The target was the DUF1176 domain-containing protein of Parazoarcus communis.

Target sequence: MLLAACAVTTNAQAWSKSAEEEAQALIGTEYVYLMPRMRIVPGLSCTHEGGERVRRDHHEVSDDHSIVFANCQGHYVVLLTEIVGRVDSSNKLRVLDAVALPPTSYESLDISEDPLQFEYDGYCTLDGYTGTSMIVTLRYGGRTEPGEEIDWQSGLAQAWGYDLDALKIVPIDLKRVVCYVPDEP

Starting minibinder sequence: MILKKVVKEVLKKMKRRGYDDNPKVKEFLEKLIETDDLEDIEDVEKYIEELAEEMVEDLGFDELDAEEIASAFLRSLRRLERRRRRRR

Folding the sequences together gives this model.
Amino acid sequence: MLLAACAVTTNAQAWSKSAEEEAQALIGTEYVYLMPRMRIVPGLSCTHEGGERVRRDHHEVSDDHSIVFANCQGHYVVLLTEIVGRVDSSNKLRVLDAVALPPTSYESLDISEDPLQFEYDGYCTLDGYTGTSMIVTLRYGGRTEPGEEIDWQSGLAQAWGYDLDALKIVPIDLKRVVCYVPDEP
Amino acid sequence: MILKKVVKEVLKKMKRRGYDDNPKVKEFLEKLIETDDLEDIEDVEKYIEELAEEMVEDLGFDELDAEEIASAFLRSLRRLERRRRRRR
């Protein structure tokens, strides 16, 4: 009974740790990026789900900084990382900042329930520009027509960008952001 | 074919992000098109992942750049699968 309670307490403590606390614990850690099957972020059972070098404008790509979108046991964390070296042919990354996303459905296959989702891969503009790195959480609100606009009044929830002078993930005023329903293949 | 549809969507996304003039992206797309007879979504996902590894090992891509491109394809493929399920 006591051993079972200890095991439950240990597992419950690991699972009860807030997503924000888990994200904060990643800051300052270093790891080697291993493609593609061992995409593990140290300190958490997380996998890379996507990433890109940071862009401040289209075609202006940072040589040394990347964003990482990690899935940590069903909750998502955004990392701002710095390339600090190489191990063999792989980049060694340091986590500079991290933000836990609210519960979202990155892999939502059932959009009929209008889940909170996120976009990071080119379907949003900032101040009218494409190609600036950011992460936006939004609801599509039943919209399925490609190119339909979603703005701060019609579905945007939160947005973050990247400040490469402060080396921080920073909130973006939603009035500056417009997202579009993705093209149907 | 499924891959052609995914490539078309990803090309539009890459253009919005300014990738349309990147010669390494163009080379990656050309290699994808060479194998346009895959019809099973899981086979397409596996092929995209394997090609990303090949881009790093053989074409000299940085692995973070290869991941960015592969992730765009995988996300587009998941959107296609979602739409096919809804219509059925």
């Amino acid at each position: 009974m006591l051993l079972a309670a200890c095991a439950v307490t240990t597992n419950a403590q690991a699972w009860s740790k807030s997503a924000e606390e888990e994200a904060q614990a990643l800051i300052g850690t270093e790891y080697v990026y291993l493609m593609p099957r061992m995409r593990i972020v140290p300190g958490l059972s997380c996998t890379h789900e996507g990433g890109e070098r940071v862009r401040r404008d289209h075609h202006e790509v940072s040589d040394d900084h990347s964003i990482v979108f990690a899935n940590c046991q069903g909750h998502y964390v955004v990392l701002l990382t710095e390339i600090v070296g190489r191990v063999d042919s792989s980049n060694k990354l340091r986590v500079l900042d991290a933000v836990a996303l609210p519960p979202t459905s990155y892999e939502s296959l059932d959009i009929s329930e209008d889940p909170l989702q996120f976009e990071y891969d080119g379907y949003c503009t900032l101040d009218g520009y494409t190609g600036t790195s950011m992460i936006v959480t939004l609801r599509y609100g039943g919209r399925t027509e490609p190119g339909e606009e979603i703005d701060w009044q019609s579905g945007l929830a939160q947005a973050w960008g990247y400040d490469l002078d402060a080396l921080k993930i920073v909130p973006i005023d939603l009035k500056r952001v417009v997202c579009y329903v993705p093209d149907e293949p | 074919m499924i891959l052609k549809k995914v490539v078309k969507e990803v090309l539009k996304k890459m253009k919005r992000r300014g990738y349309d003039d990147n010669p390494k992206v163009k080379e990656f797309l050309e290699k994808l098109i060479e194998t346009d007879d895959l019809e099973d979504i899981e086979d397409v996902e596996k092929y995209i992942e394997e090609l990303a590894e090949e881009m790093v090992e053989d074409l000299g891509f940085d692995e973070l750049d290869a991941e960015e491109i592969a992730s765009a394809f995988l996300r587009s493929l998941r959107r296609l699968e979602r739409r096919r399920r809804r219509r059925r």

All structures and binding effects were computed, not measured.

## Candidate 1: E63Q/E67M

Both mutations lay in binder helix 4. E63 had contacted target Y33, S90 and N91, while E67 had rested on target G50 and hydrogen-bonded to Y33 and H48. Predicted binding under E63Q/E67M was improved, and this candidate became the parent.

Q63 hydrogen-bonded to the backbone of target Y33 and N91 and reached M35. M67 gave up the glutamate's hydrogen bonds but lay across target Y33, H48, G50, G51 and E52. A flexible, nonpolar side chain may have suited these rings and glycines better than a carboxylate, although neither mutation was tested alone.

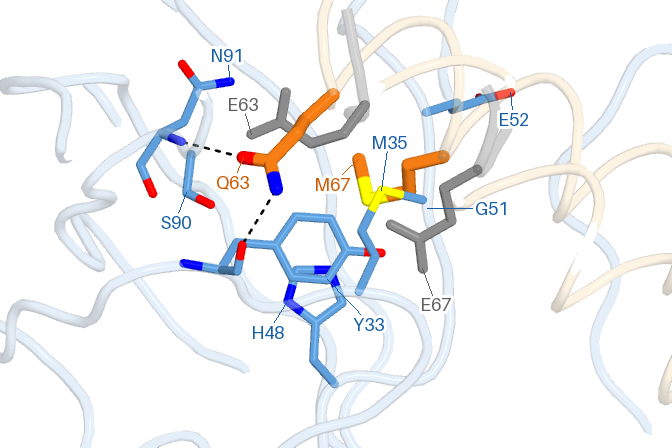
E63Q/E67M near target Y33, M35, H48 and N91, with old side chains in gray, new ones in orange and target residues in blue. Here and below, any dashes link polar atoms that lie close in one sampled model; the text goes by what most predictions agree on, which may be fewer bonds.

## Candidate 2: E68L

Binder E68, in helix 4, had formed a salt bridge with target R55 and a hydrogen bond to the R53 backbone, while sitting near the like-charged E52. In the model, the E68L variant looked like neither a better nor a worse binder than the parent, which was kept.

L68 only grazed target G51 and E52. Relief of charge repulsion may have offset the lost polar contacts.

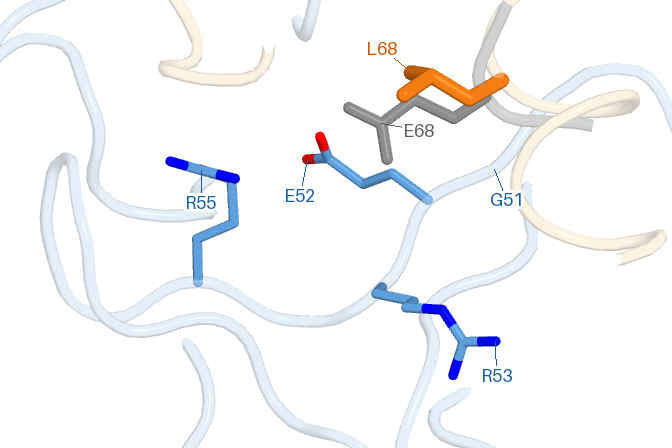
E68L beside target G51, E52, R53 and R55.

## Candidate 3: S71T

Binder S71, in helix 4, had hydrogen-bonded to the backbone of target G51. The predicted consequence of S71T was strengthened binding, and the mutation was carried forward.

T71 kept that bond and also settled against target G50 and Y120. Its extra methyl group probably filled a little space while the hydroxyl went on doing the same job.

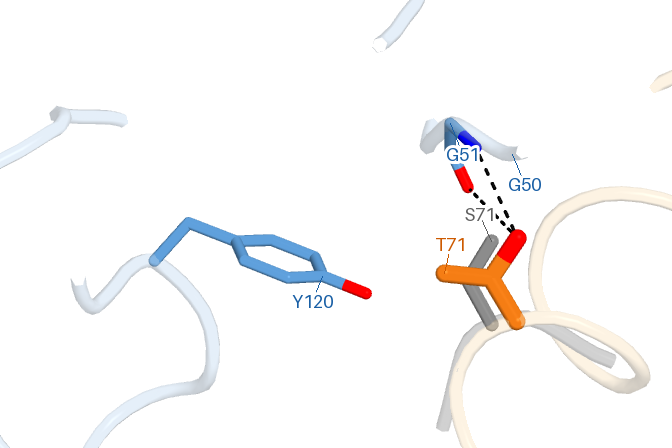
S71T with target G50, G51 and Y120.

## Candidate 4: L29V/A72L

Neither binder L29 in helix 2 nor A72 in helix 4 had made lasting contact with the target. Introducing L29V/A72L was predicted to raise binding, and both mutations passed into the parent.

V29 stayed off the interface, L72 brushed target Y120 and D121, and binder R82 regained a hydrogen bond to target Q117. These small changes did not clearly explain the gain or show which mutation was responsible.

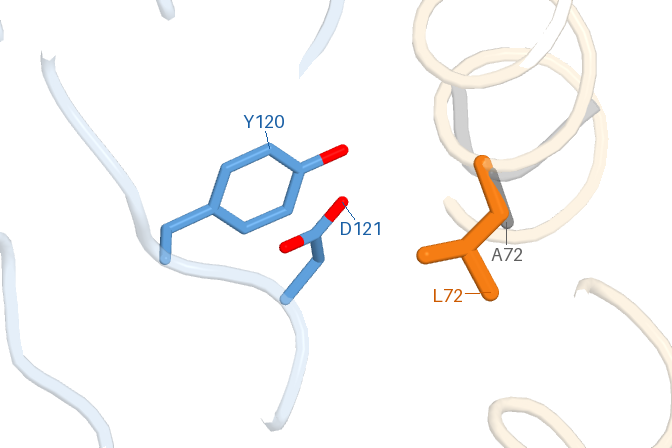
A72L next to target Y120 and D121.

## Candidate 5: E39D/L80V

In the parent, loop residue E39 and helix 4 residue L80 had no consistent target partners. Computed binding after E39D/L80V was weaker, so the pair was dropped.

V80 met target P185, but binder K13 stopped packing against target D121, and binder R82 lost its hydrogen bond to target Q117. Valine favors helices less than leucine and might have unsettled helix 4, though E39D could also have contributed.

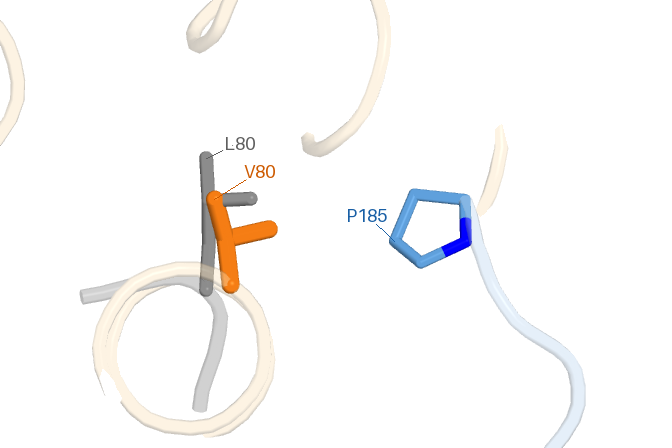
L80V beside target P185.

## Candidate 6: E49D

Binder E49, in helix 3, had leaned on target P36 and formed a salt bridge with R37. Modelled binding under E49D was preserved, and the parent stayed unchanged.

The shorter D49 still touched target P36 but lost the salt bridge, which suggested that this charge pair contributed little.

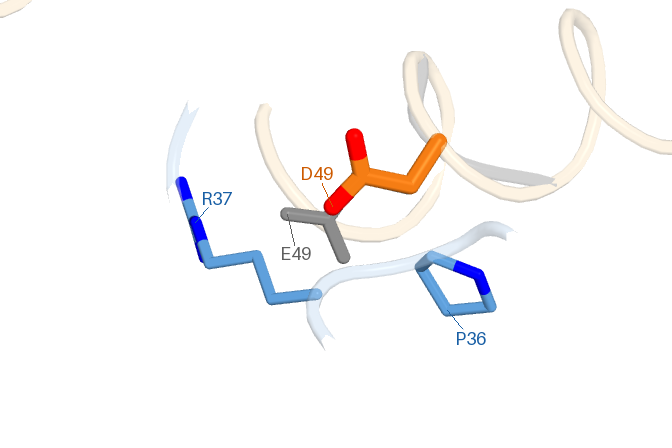
E49D with target P36 and R37.

## Candidate 7: E49D/R86K

Binder E49 had contacted target P36 and R37, and binder R86, in the C-terminal tail, had lain against target I111. The E49D/R86K variant was predicted to bind about as well as the parent and was not adopted.

D49 again kept only target P36, K86 came away from the target, and binder R83 lost touch with target P185. These peripheral contacts appeared dispensable.

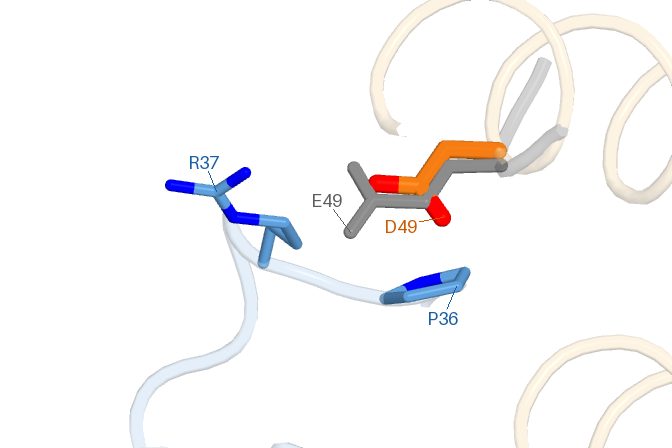
The E49D mutation of E49D/R86K, near target P36 and R37.

## Candidate 8: Y19Q/T71L

Binder Y19, in the loop after helix 1, had skimmed target R53 and R55. Binder T71 had fitted against target G50 and F69 and hydrogen-bonded to the G51 backbone. The computed consequence of Y19Q/T71L was greatly weakened binding, and the parent was retained.

Q19 found no regular partner. L71 touched target E49 and G50 without the hydrogen bond, and the binder shifted on the target. Leucine, larger and lacking a hydroxyl, plausibly fitted this close approach poorly, but its effect was not separated from that of Y19Q.

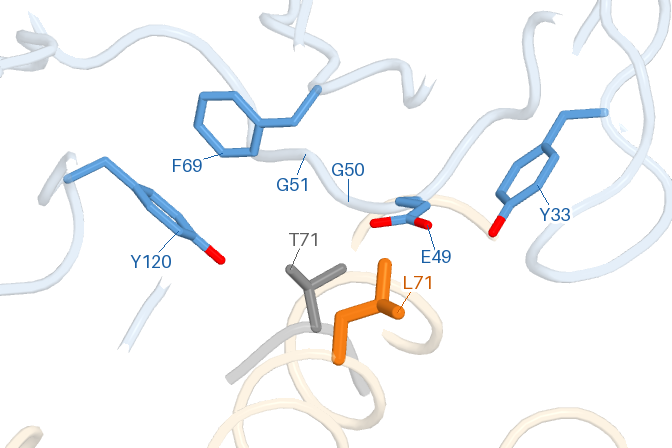
T71L among target E49, G50, G51 and F69.

## Candidate 9: K13R/V56L

Binder K13, in helix 1, had lain along target D121 and Y123, forming a salt bridge with the aspartate. Binder V56, in helix 3, had touched target S89. Introducing K13R/V56L was expected to lower binding sharply, and neither mutation was kept.

R13 retained the lysine's contacts and added a hydrogen bond to the target D121 backbone, whereas L56 lost target S89. Binder E9 also lost its hydrogen bond to target Y123, as did binder R17 to target R55. Either larger side chain may have disturbed the surrounding fit.

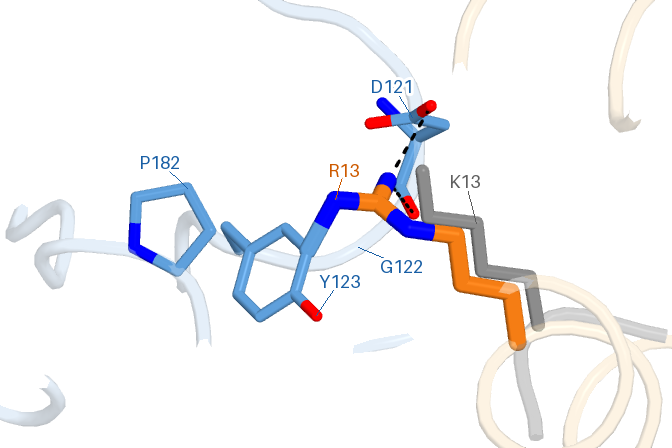
K13R with target D121, G122 and Y123.

## Candidate 10: R17K

Binder R17, in helix 1, had formed a salt bridge with target E52, a backbone hydrogen bond with R55 and a hydrogen bond to the Y120 backbone. Predicted binding after R17K was far weaker, so arginine stayed.

K17 kept the salt bridge and touched target D121, but both hydrogen bonds disappeared, along with the salt bridge from binder R79 to target E119. Positive charge alone seemed insufficient, and arginine's reach and multiple hydrogen-bond donors probably mattered.

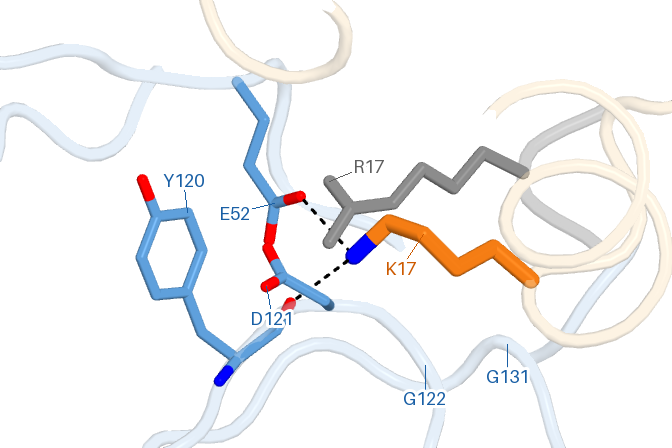
R17K near target E52, Y120 and D121, with the old binder overlaid on the new pose.

## Candidate 11: E53T/M67F

Binder E53, in helix 3, had rested on target M35 and P36, and binder M67 had covered target Y33 and G50 through E52. Computed binding under E53T/M67F was severely impaired, and the candidate was set aside.

T53 scarcely reached target M35. F67 picked up target M35 and H48 but lost E52, while binder Q63 lost a hydrogen bond to target N91 and binder T71 left target F69. The rigid ring may have displaced its neighbors, although the lost packing at position 53 could also have been responsible.

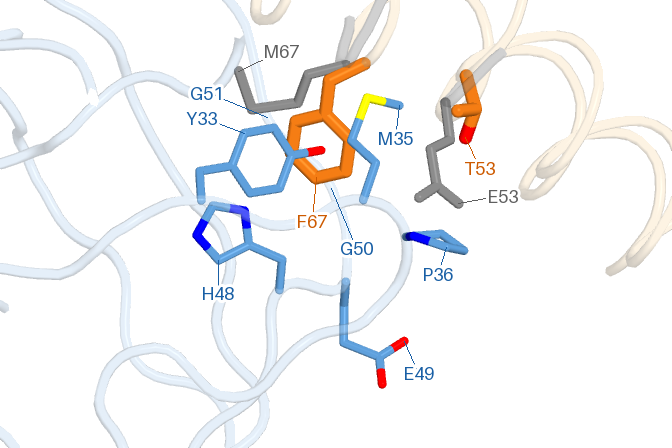
E53T/M67F with target Y33, M35, P36 and H48.

## Candidate 12: D65P/R78Q

In binder helix 4, D65 had paired with target R53, and R78 had formed a salt bridge with target E49 and a hydrogen bond to Y76. In the prediction, the D65P/R78Q variant looked like a worse binder than the parent and was discarded.

P65 did not engage the target, and Q78 lay against target Y106 instead of the former partners. Binder D62 also lost its salt bridge to target R53. Lost charge pairing at either site was a likely cause, and proline may also have altered the start of the helix.

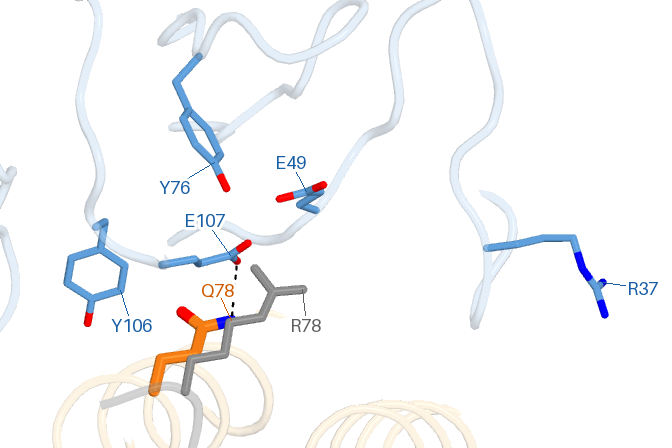
R78Q near target E49, Y76 and Y106.

## Candidate 13: L64R/R83N

At opposite ends of binder helix 4, L64 had nestled against target R53 and I83, and R83 against target E184 and P185. The modelled consequence of L64R/R83N was much weaker binding, and the parent was kept.

R64 added hydrogen bonds to the backbone of target S62, D63 and H65, but placed a positive charge beside target R53. N83 made only faint contact with target E184. Repulsion, lost packing or both may have outweighed the new bonds.

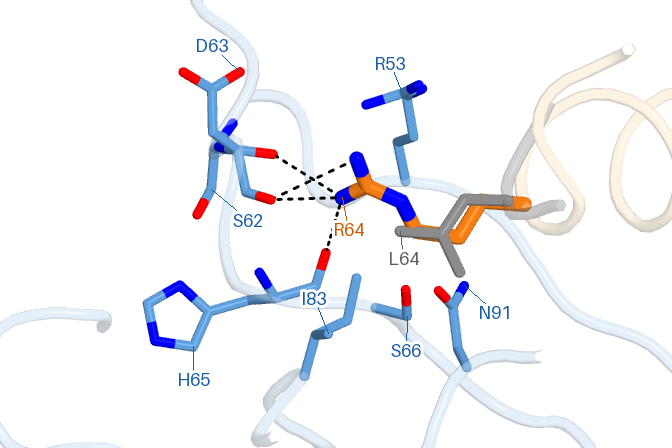
L64R among target R53, S62, D63, H65 and I83.

## Candidate 14: Y19M

Binder loop residue Y19 had made only glancing contact with target R53 and R55. Introducing Y19M was predicted to lower binding, so tyrosine remained.

M19 sat more closely against target R55, while the distant binder R82 lost its hydrogen bond to target Q117. The local contacts did not explain the decline. The ring might have supported the loop, which would also fit the Y19Q/T71L result.

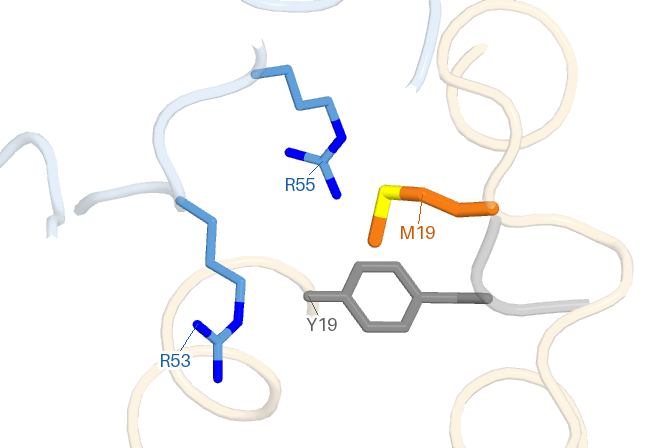
Y19M beside target R53 and R55.

## Candidate 15: K31R

Binder K31, in helix 2, had lain outside the interface. Predicted binding after K31R was about the same, and the mutation was not taken up.

R31 also stayed clear of the target, so this swap of like charges probably had little to act on.

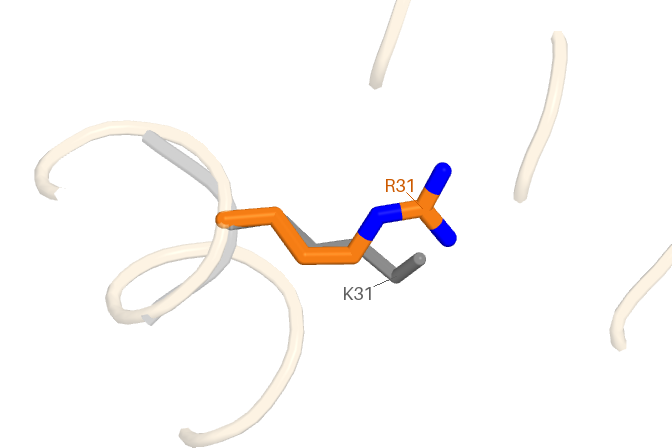
K31R, with no target residue near enough to be shown.

## Final design

Candidate 4 was the best overall. It carried L29V/E63Q/E67M/S71T/A72L and was predicted to bind far better than the starting design, with a confidently modelled interface.

Final sequence: MILKKVVKEVLKKMKRRGYDDNPKVKEFVEKLIETDDLEDIEDVEKYIEELAEEMVEDLGFDQLDAMEIATLFLRSLRRLERRRRRRR

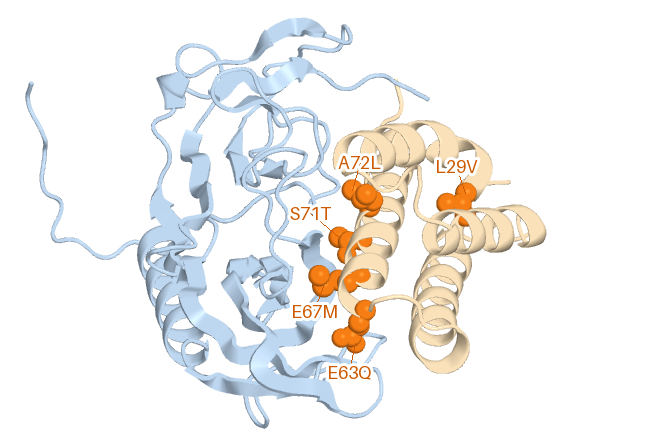
The final complex, with the target in pale blue, the binder in pale orange and side chains that differ from the start as orange spheres.

## What the predictions favored

Binder helix 4 carried most of the interface. The predictions favored glutamine at 63 together with methionine at 67 around target Y33, and a small, hydroxyl-bearing threonine at 71 against target G50 and G51. Leucine at 72 was favored in combination with valine at 29. On helix 1, position 17 called for arginine to span target E52, R55 and Y120, with tyrosine preferred at nearby 19.

Paired mutations, which gave less certain evidence, supported keeping nonpolar L64 against target I83, acidic D65 opposite target R53, and basic K13 and R78 opposite target D121 and E49. Binder positions 31, 49, 68 and 86 tolerated the substitutions tried.

The predictions argued against lysine at binder position 17 and methionine at 19 and, more tentatively, against bulkier residues at 67 and 71, positive charge at 64 and proline at 65. Added contacts were no guarantee of better predicted binding, particularly when existing hydrogen bonds were lost in exchange.